The target is the small subunit of propanediol dehydratase reactivation factor: MSLTEMTRPAILLLADTAAKQSGWRQLLLGMEEEGIPFVINDMDQQAMPLADRAHLAASVSPLSVGIAVGTEDIAVHDPHLPAHQPLFVLTRYPSRPAEEIRRLGCNAARLVKGLPFK

The starting binder is a 124-residue nanobody: QVQLVESGGGLVQAGDSLRVSCAGSGFFDDILAMGWFRQAPGKEREFVASIFLEERIKYADSVRGRFTISRDNAESMMYLQMNSLKPEDTAVYYCAASRPVYSGFKEESDYEYWGQGTQVTVSS

Here is the predicted structure of the unmutated complex.
């Protein structure tokens, strides 16, 4: 799926291909639990900083929330913030409990819904 | 590009068990959600079960407790174990798969790829 062709309401995730086997997919369970749809694009964009990738995803997403998943960190972003200042960053996620990763997904969905974060 | 082929259907007696399988081929490696649907003669196709990332499993009320969905990513297979079968379970069973996730996986529109179906007939 091309980024420019995204027309359905969904959070957009840009996941590095090197990250696709890691525990980051707990994030998806968090968003599904909160009932907010998402789309994953696994195109490699490692030349762009993680925060900027998340900002790009947020700017394309019809729900105005974007997520970038790198090999070590996850960033969640909003198109109205400066590109280098993501709303959330989870550093060193491969070493964190699955619950922390899942909660980040819940909070990305709650950003869409306007609900208090967990 | 992703192809799904169901197998394992057949004729069984009420109360029997049967396992149907779904074999995936092509670029199967990024499929995140899979499900089973069924269509009885003269009825609309209905949701049976879904599995997302091997952790989020959902069942239709009519099959909960009797059917078990599972997935083997190493073999590119999905299974539906059907126990305590009833004549009302008679239907063509379809497997479905999707890479993007748009909802709770209970609707046909949640899935991009579909198999051709396998007939399950339960006689009393």
């Amino acid at each position: 799926m091309s980024l420019t062709e995204m027309t359905r309401p969904a959070i957009l995730l840009l996941a590095d291909t090197a990250a696709k086997q890691s525990g980051w997919r707990q994030l998806l369970l968090g968003m599904e639990e909160e009932g907010i749809p998402f789309v994953i694009n696994d195109m490699d964009q490692q030349a762009m900083p993680l925060a900027d990738r998340a900002h790009l995803a947020a700017s394309v997403s019809p729900l105005s929330v974007g997520i970038a998943v790198g090999t070590e960190d996850i960033a969640v972003h909003d198109p109205h913030l400066p590109a280098h200042q993501p709303l959330f960053v989870l550093t060193r996620y491969p070493s964190r409990p699955a619950e922390e990763i899942r909660r980040l997904g819940c909070n990305a969905a709650r950003l869409v819904k306007g609900l208090p974060f967990k | 590009q992703v192809q799904l082929v169901e197998s394992g259907g057949g004729l069984v007696q009420a109360g029997d068990s049967l396992r149907v399988s779904c074999a995936g081929s092509g670029f199967f490696d990024d499929i995140l959600a899979m499900g089973w649907f069924r269509q009885a003669p003269g009825k609309e196709r209905e949701f049976v079960a879904s599995i997302f990332l091997e952790e989020r499993i959902k069942y239709a009320d009519s099959v909960r407790g009797r059917f078990t969905i599972s997935r083997d990513n190493a073999e590119s297979m999905m299974y539906l174990q059907m126990n305590s079968l009833k004549p009302e379970d008679t239907a063509v069973y379809y497997c479905a798969a999707s890479r993007p996730v748009y909802s709770g996986f209970k609707e046909e529109s949640d899935y991009e790829y579909w198999g051709q179906g396998t007939q399950v007939t339960v006689s009393s």

The site combines a target helix carrying L28, L29, E32 and E33 with a strand running from F38 to I40. The binder's CDR2 loop lies against the helix, and CDR3 meets the strand. Numbering is sequential along each chain rather than by an antibody scheme, and mutations are always in the binder. All structures and outcomes here are computer predictions, not laboratory measurements.

What happens with R99N+P100N in CDR3? R99 has no regular partner, while P100 rests against target V39.

Result: The predicted effect is positive, and this becomes the working design, the base for further mutations. N99 makes no lasting contact, and N100 only grazes target F38, V39 and I40. Replacing proline may relax the loop, but the contacts do not explain the gain.

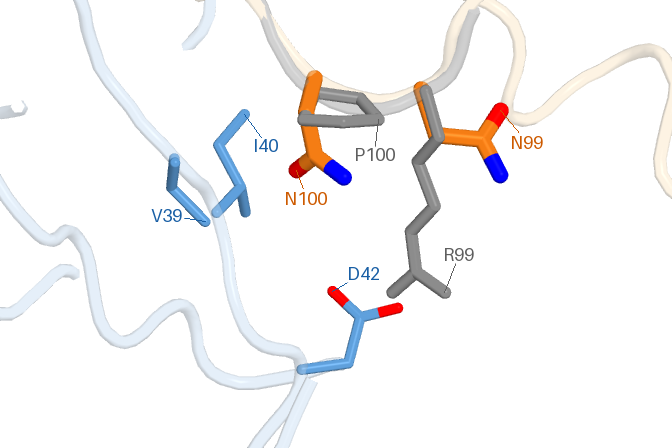
R99N+P100N near target V39, I40 and D42, with old side chains gray, new ones orange and target residues blue. The close-ups each come from a single predicted structure, whose polar contacts are dashed; the text goes by what most predictions agree on, which may be fewer bonds.

How does F52D+S109D fare? In CDR2, F52 nestles among target L28, L29, E32 and F38; in CDR3, S109 has a backbone hydrogen bond with target R8.

Result: The modelled interaction gets much weaker, with no reliable placement of the binder. A charge beside hydrophobic residues and acidic target E32 is a likely cost, though S109D may contribute.

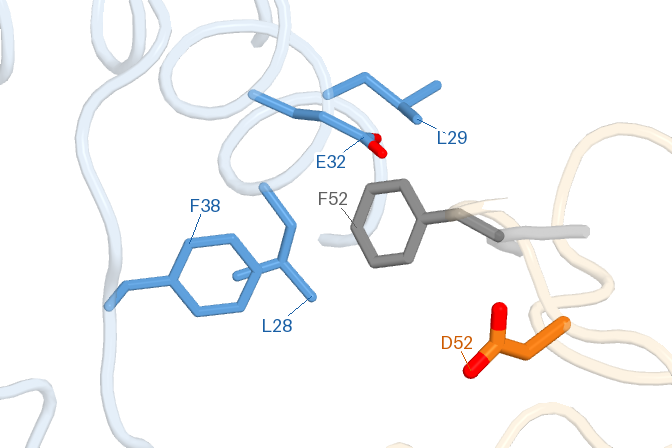
F52D among target L28, L29, E32 and F38.

What about two tryptophans in CDR3, N100W+Y102W? N100 brushes the target strand, and Y102 lies against target R8 and V39.

Result: This variant ranks far worse, and its binding geometry is uncertain. One or both rings may be too bulky to fit along the strand.

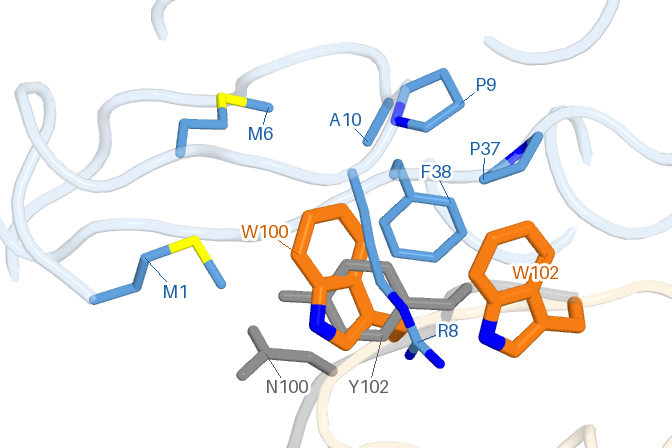
N100W+Y102W near target R8, P37 and F38.

What does L53A+S103I do? L53 in CDR2 meets target L28 and L29, while S103 in CDR3 just reaches target P37.

Result: The pair is predicted to diminish binding, and no dependable arrangement emerges. Alanine probably covers the target leucines less well, although its effect cannot be separated from that of S103I.

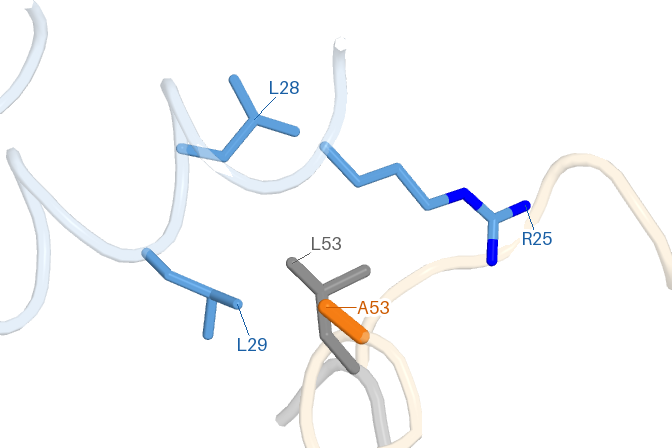
L53A beside target R25, L28 and L29.

Which way does L32F+R56P go? L32 in CDR1 touches target L28. R56 in CDR2 leans on target L29 and forms salt bridges with target E32 and E33, close to the like charge of target R102.

Result: It is computed to be highly unfavorable, leaving the new contacts unclear. Proline cannot form those salt bridges and restricts the backbone; the larger F32 could also crowd the interface.

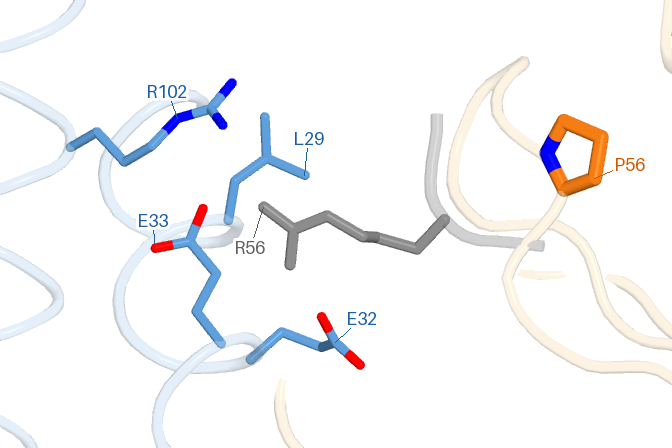
R56P laid onto the earlier design's pose, with target L29, E32, E33 and R102.

Suppose the change is L32I+Y102R: what follows? The binder's L32 contacts target L28, and its Y102 contacts target R8 and V39.

Result: The predicted effect is negative, with no trustworthy bound structure. An arginine facing target R8 may be repelled, though the reshaped side chain at binder position 32 could matter too.

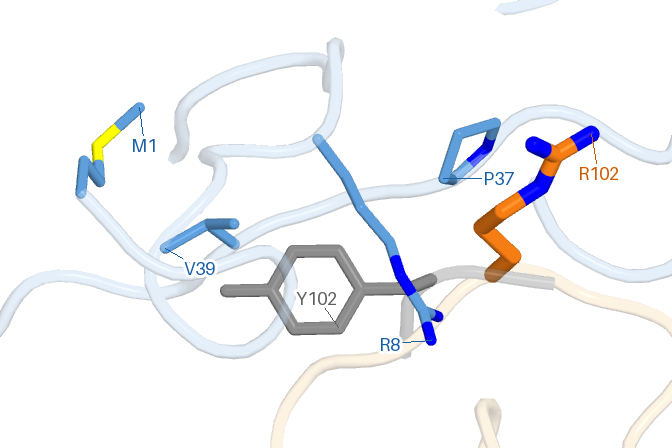
Y102R near target R8, P37 and V39.

What does L53H do alone, where leucine sits against target L28 and L29?

Result: Predicted binding falls sharply, and the binder cannot be placed with confidence. A flat, polar imidazole is probably a poor partner for two aliphatic side chains.

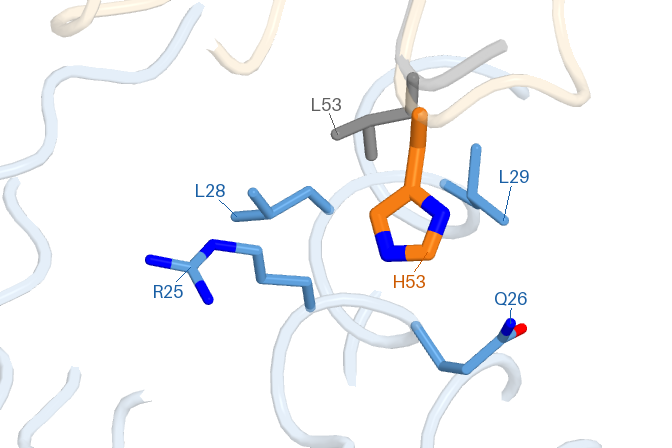
L53H beside target R25, Q26, L28 and L29.

How about D30Y in CDR1? In the working design, the aspartate makes only glancing contact with target K20.

Result: The variant ranks worse, and its contacts are unresolved. It may lose a charge attraction to the lysine, but so light a contact is thin evidence.

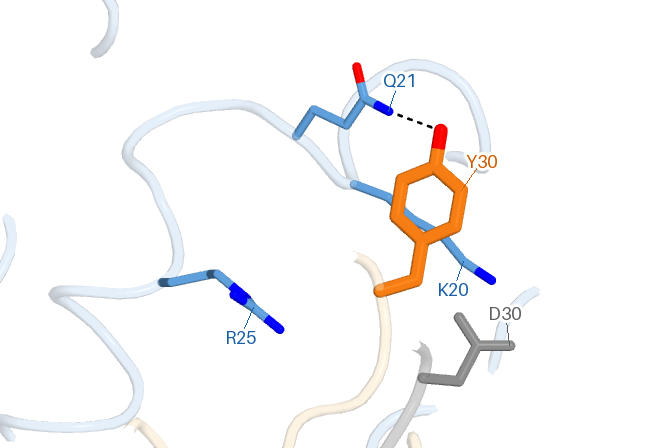
D30Y near target K20, Q21 and R25.

What comes of L53G, at the position facing target L28 and L29?

Result: This is computed to be strongly unfavorable, with no settled binding mode. Glycine removes the side chain and loosens the backbone. Together with the alanine and histidine variants, it suggests a need for a nonpolar side chain long enough to reach the helix.

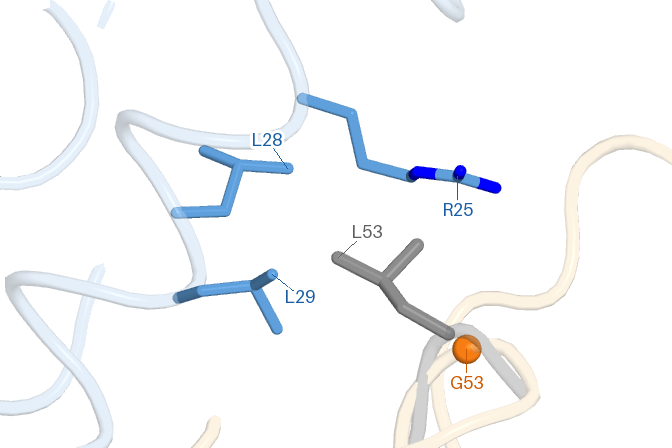
L53G beside target R25, L28 and L29.

What happens with V101F in CDR3? The valine touches target F38, and their backbones share a hydrogen bond.

Result: The mutation is predicted to boost binding and joins the working design. F101 keeps both interactions and also reaches target E32, G35, I36 and P37, probably filling the corner between helix and strand. Binder L32 now meets target F38, while binder N100 settles against target V39 and hydrogen-bonds to the target backbone at I40. These gains apparently outweigh the loss of binder R56's contact with target L29 and binder K58's salt bridge with target E32.

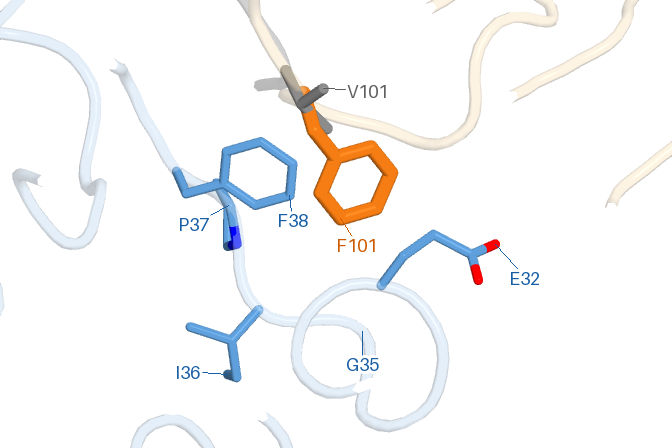
V101F with target E32, G35, I36, P37 and F38.

Where does L32M+F101Y lead? L32 contacts target L28 and F38, and F101 occupies the corner just described.

Result: Predicted binding is essentially unchanged, so the working design stays. M32 touches target W24, R25, L28 and I40, and Y101 reproduces the phenylalanine's contacts. Either ring seems to fit, and methionine's wider reach brings no evident benefit in this pairing.

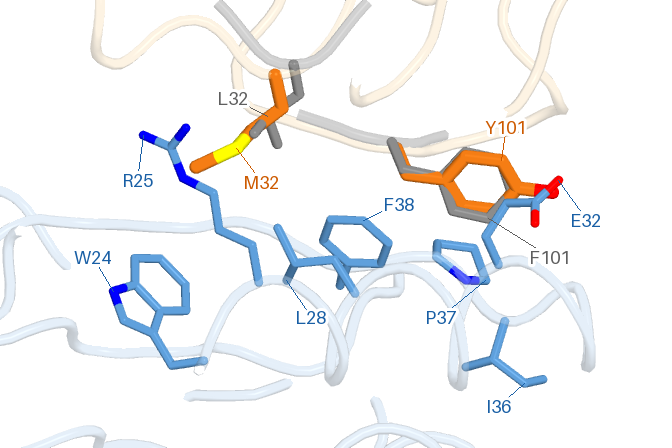
L32M+F101Y near target W24, R25, L28, E32 and F38.

And F101L+Y102S? F101 holds the backbone hydrogen bond with target F38, while Y102 rests on target R8 and V39.

Result: The modelled interaction gets far weaker. L101 now faces target R8 and V39, and S102 takes over the bond with target F38, suggesting that without these rings the loop slips by one residue. Binder K58 regains its salt bridge, but binder L32 and N100 lose their packing against target F38 and V39, respectively.

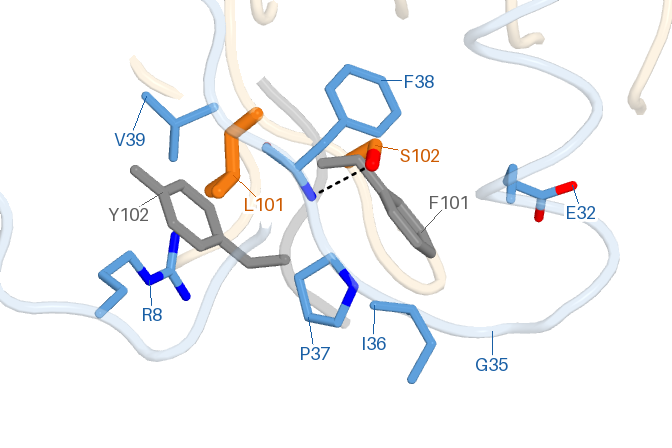
F101L+Y102S near target R8, E32, P37, F38 and V39.

What should we expect from R56G+Y102S? R56 pairs with target E32 near target R102, and Y102 touches target R8 and V39.

Result: The predicted effect is strongly negative, with no clear bound geometry. Removing the salt bridge, the aromatic packing or both could account for it.

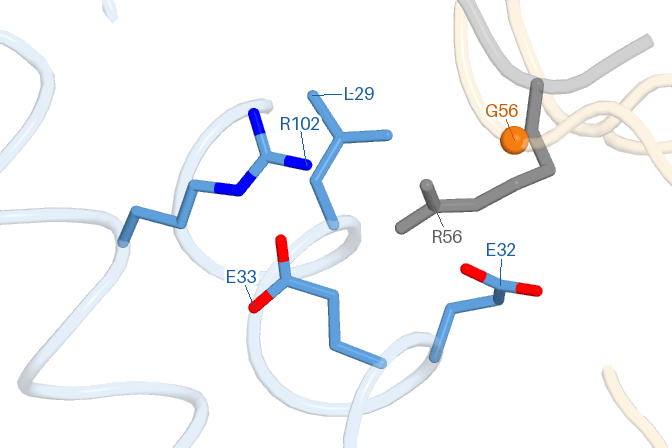
R56G with target L29, E32, E33 and R102.

How does E54G fare, at a CDR2 position with no persistent target contact?

Result: It ranks about the same and is not kept. Glycine finds no partner either, so this side chain seems to matter little to the interface.

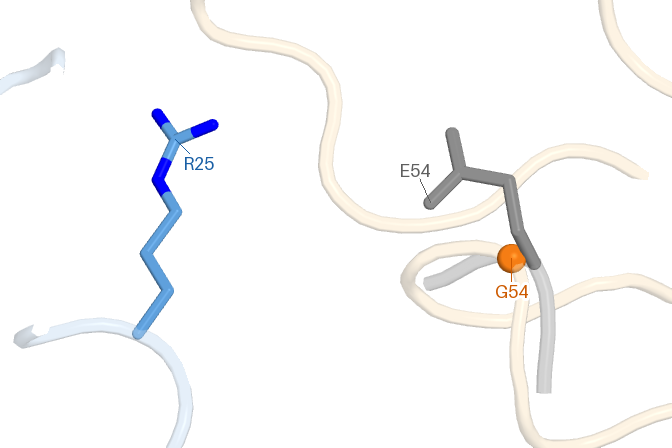
E54G near target R25.

What is the effect of F52Y+D110V? F52 sits among target L28, L29, E32 and F38, while D110 in CDR3 skims target R8.

Result: The pair is predicted to diminish binding greatly, and the binder's position is left in doubt. Tyrosine's added hydroxyl may not fit this largely hydrophobic patch, and D110V also removes a negative charge near target R8.

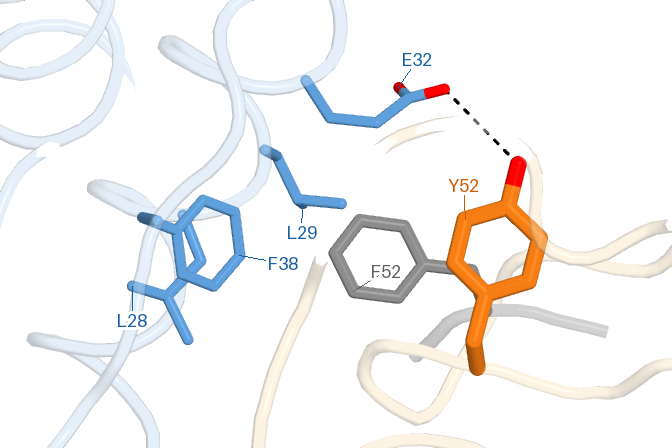
F52Y among target L28, L29, E32 and F38.

What about G104P, at a CDR3 position with no regular partner on the target?

Result: The change is computed to be unfavorable. Proline also stays clear of the target, so contacts offer no explanation; the loop may need glycine's backbone freedom.

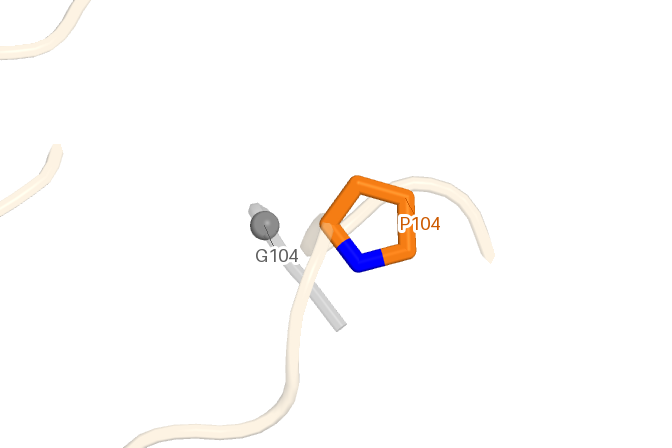
G104P, with no target residue close enough to be drawn.

How does L32V+N99K compare? L32 lies against target L28 and F38, and N99 just reaches target I40.

Result: The modelled interaction gets stronger, and both mutations enter the working design. V32 only brushes target L28 and I40, K99 grazes target I40 and D42, and binder Y102 loses its contact with target V39. The lysine may be attracted to the target aspartate, but such light contacts do not settle which mutation helps, or why.

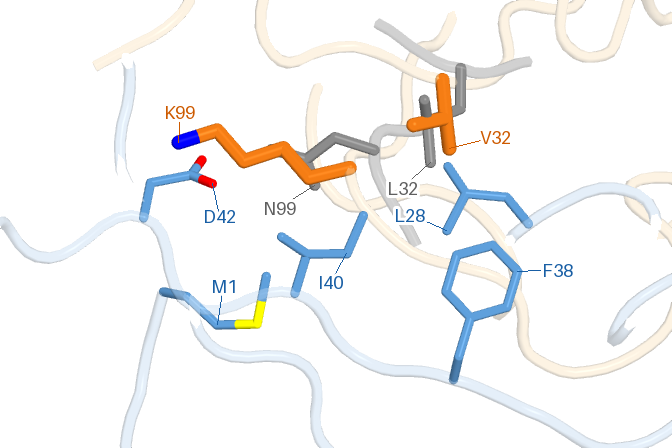
L32V+N99K near target L28, F38, I40 and D42.

The best design carries L32V+R99K+P100N+V101F relative to the start and ranks far better than it, with moderate confidence in the predicted interface. Its sequence is: QVQLVESGGGLVQAGDSLRVSCAGSGFFDDIVAMGWFRQAPGKEREFVASIFLEERIKYADSVRGRFTISRDNAESMMYLQMNSLKPEDTAVYYCAASKNFYSGFKEESDYEYWGQGTQVTVSS

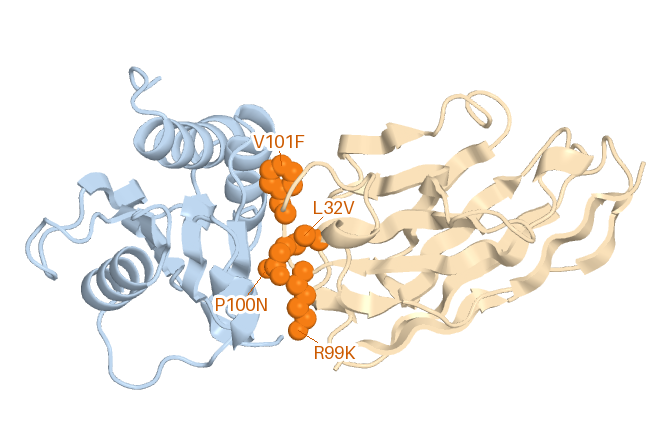
The whole final complex, with the target pale blue, the binder pale orange and the side chains that differ from the start as orange spheres.

So what does this target want from a binder? Against its helix, the predictions favor hydrophobic side chains at binder positions 52 and 53, with phenylalanine and leucine covering target L28 and L29. The case is clearest for L53, which is mutated on its own. Complementary charges surround this patch: binder R56 pairs with target E32 and E33, binder D30 with target K20, and binder E55, which no variant tests, with target R102.

Along the strand, the predictions favor an aromatic ring at binder position 101, phenylalanine or apparently tyrosine, with its backbone hydrogen-bonded to target F38. On either side, binder N100 bonds to the target backbone at I40 and binder Y102 lies against target R8. Valine at binder position 32 and lysine at 99 are favored as a pair.

The predictions argue against glycine or histidine at binder position 53, tyrosine at 30 and proline at 104. Less certainly, since the evidence comes from paired mutations, they also disfavor a charge or hydroxyl at binder position 52, loss of the arginine at 56, tryptophans at 100 and 102, and a small or positively charged residue in place of Y102.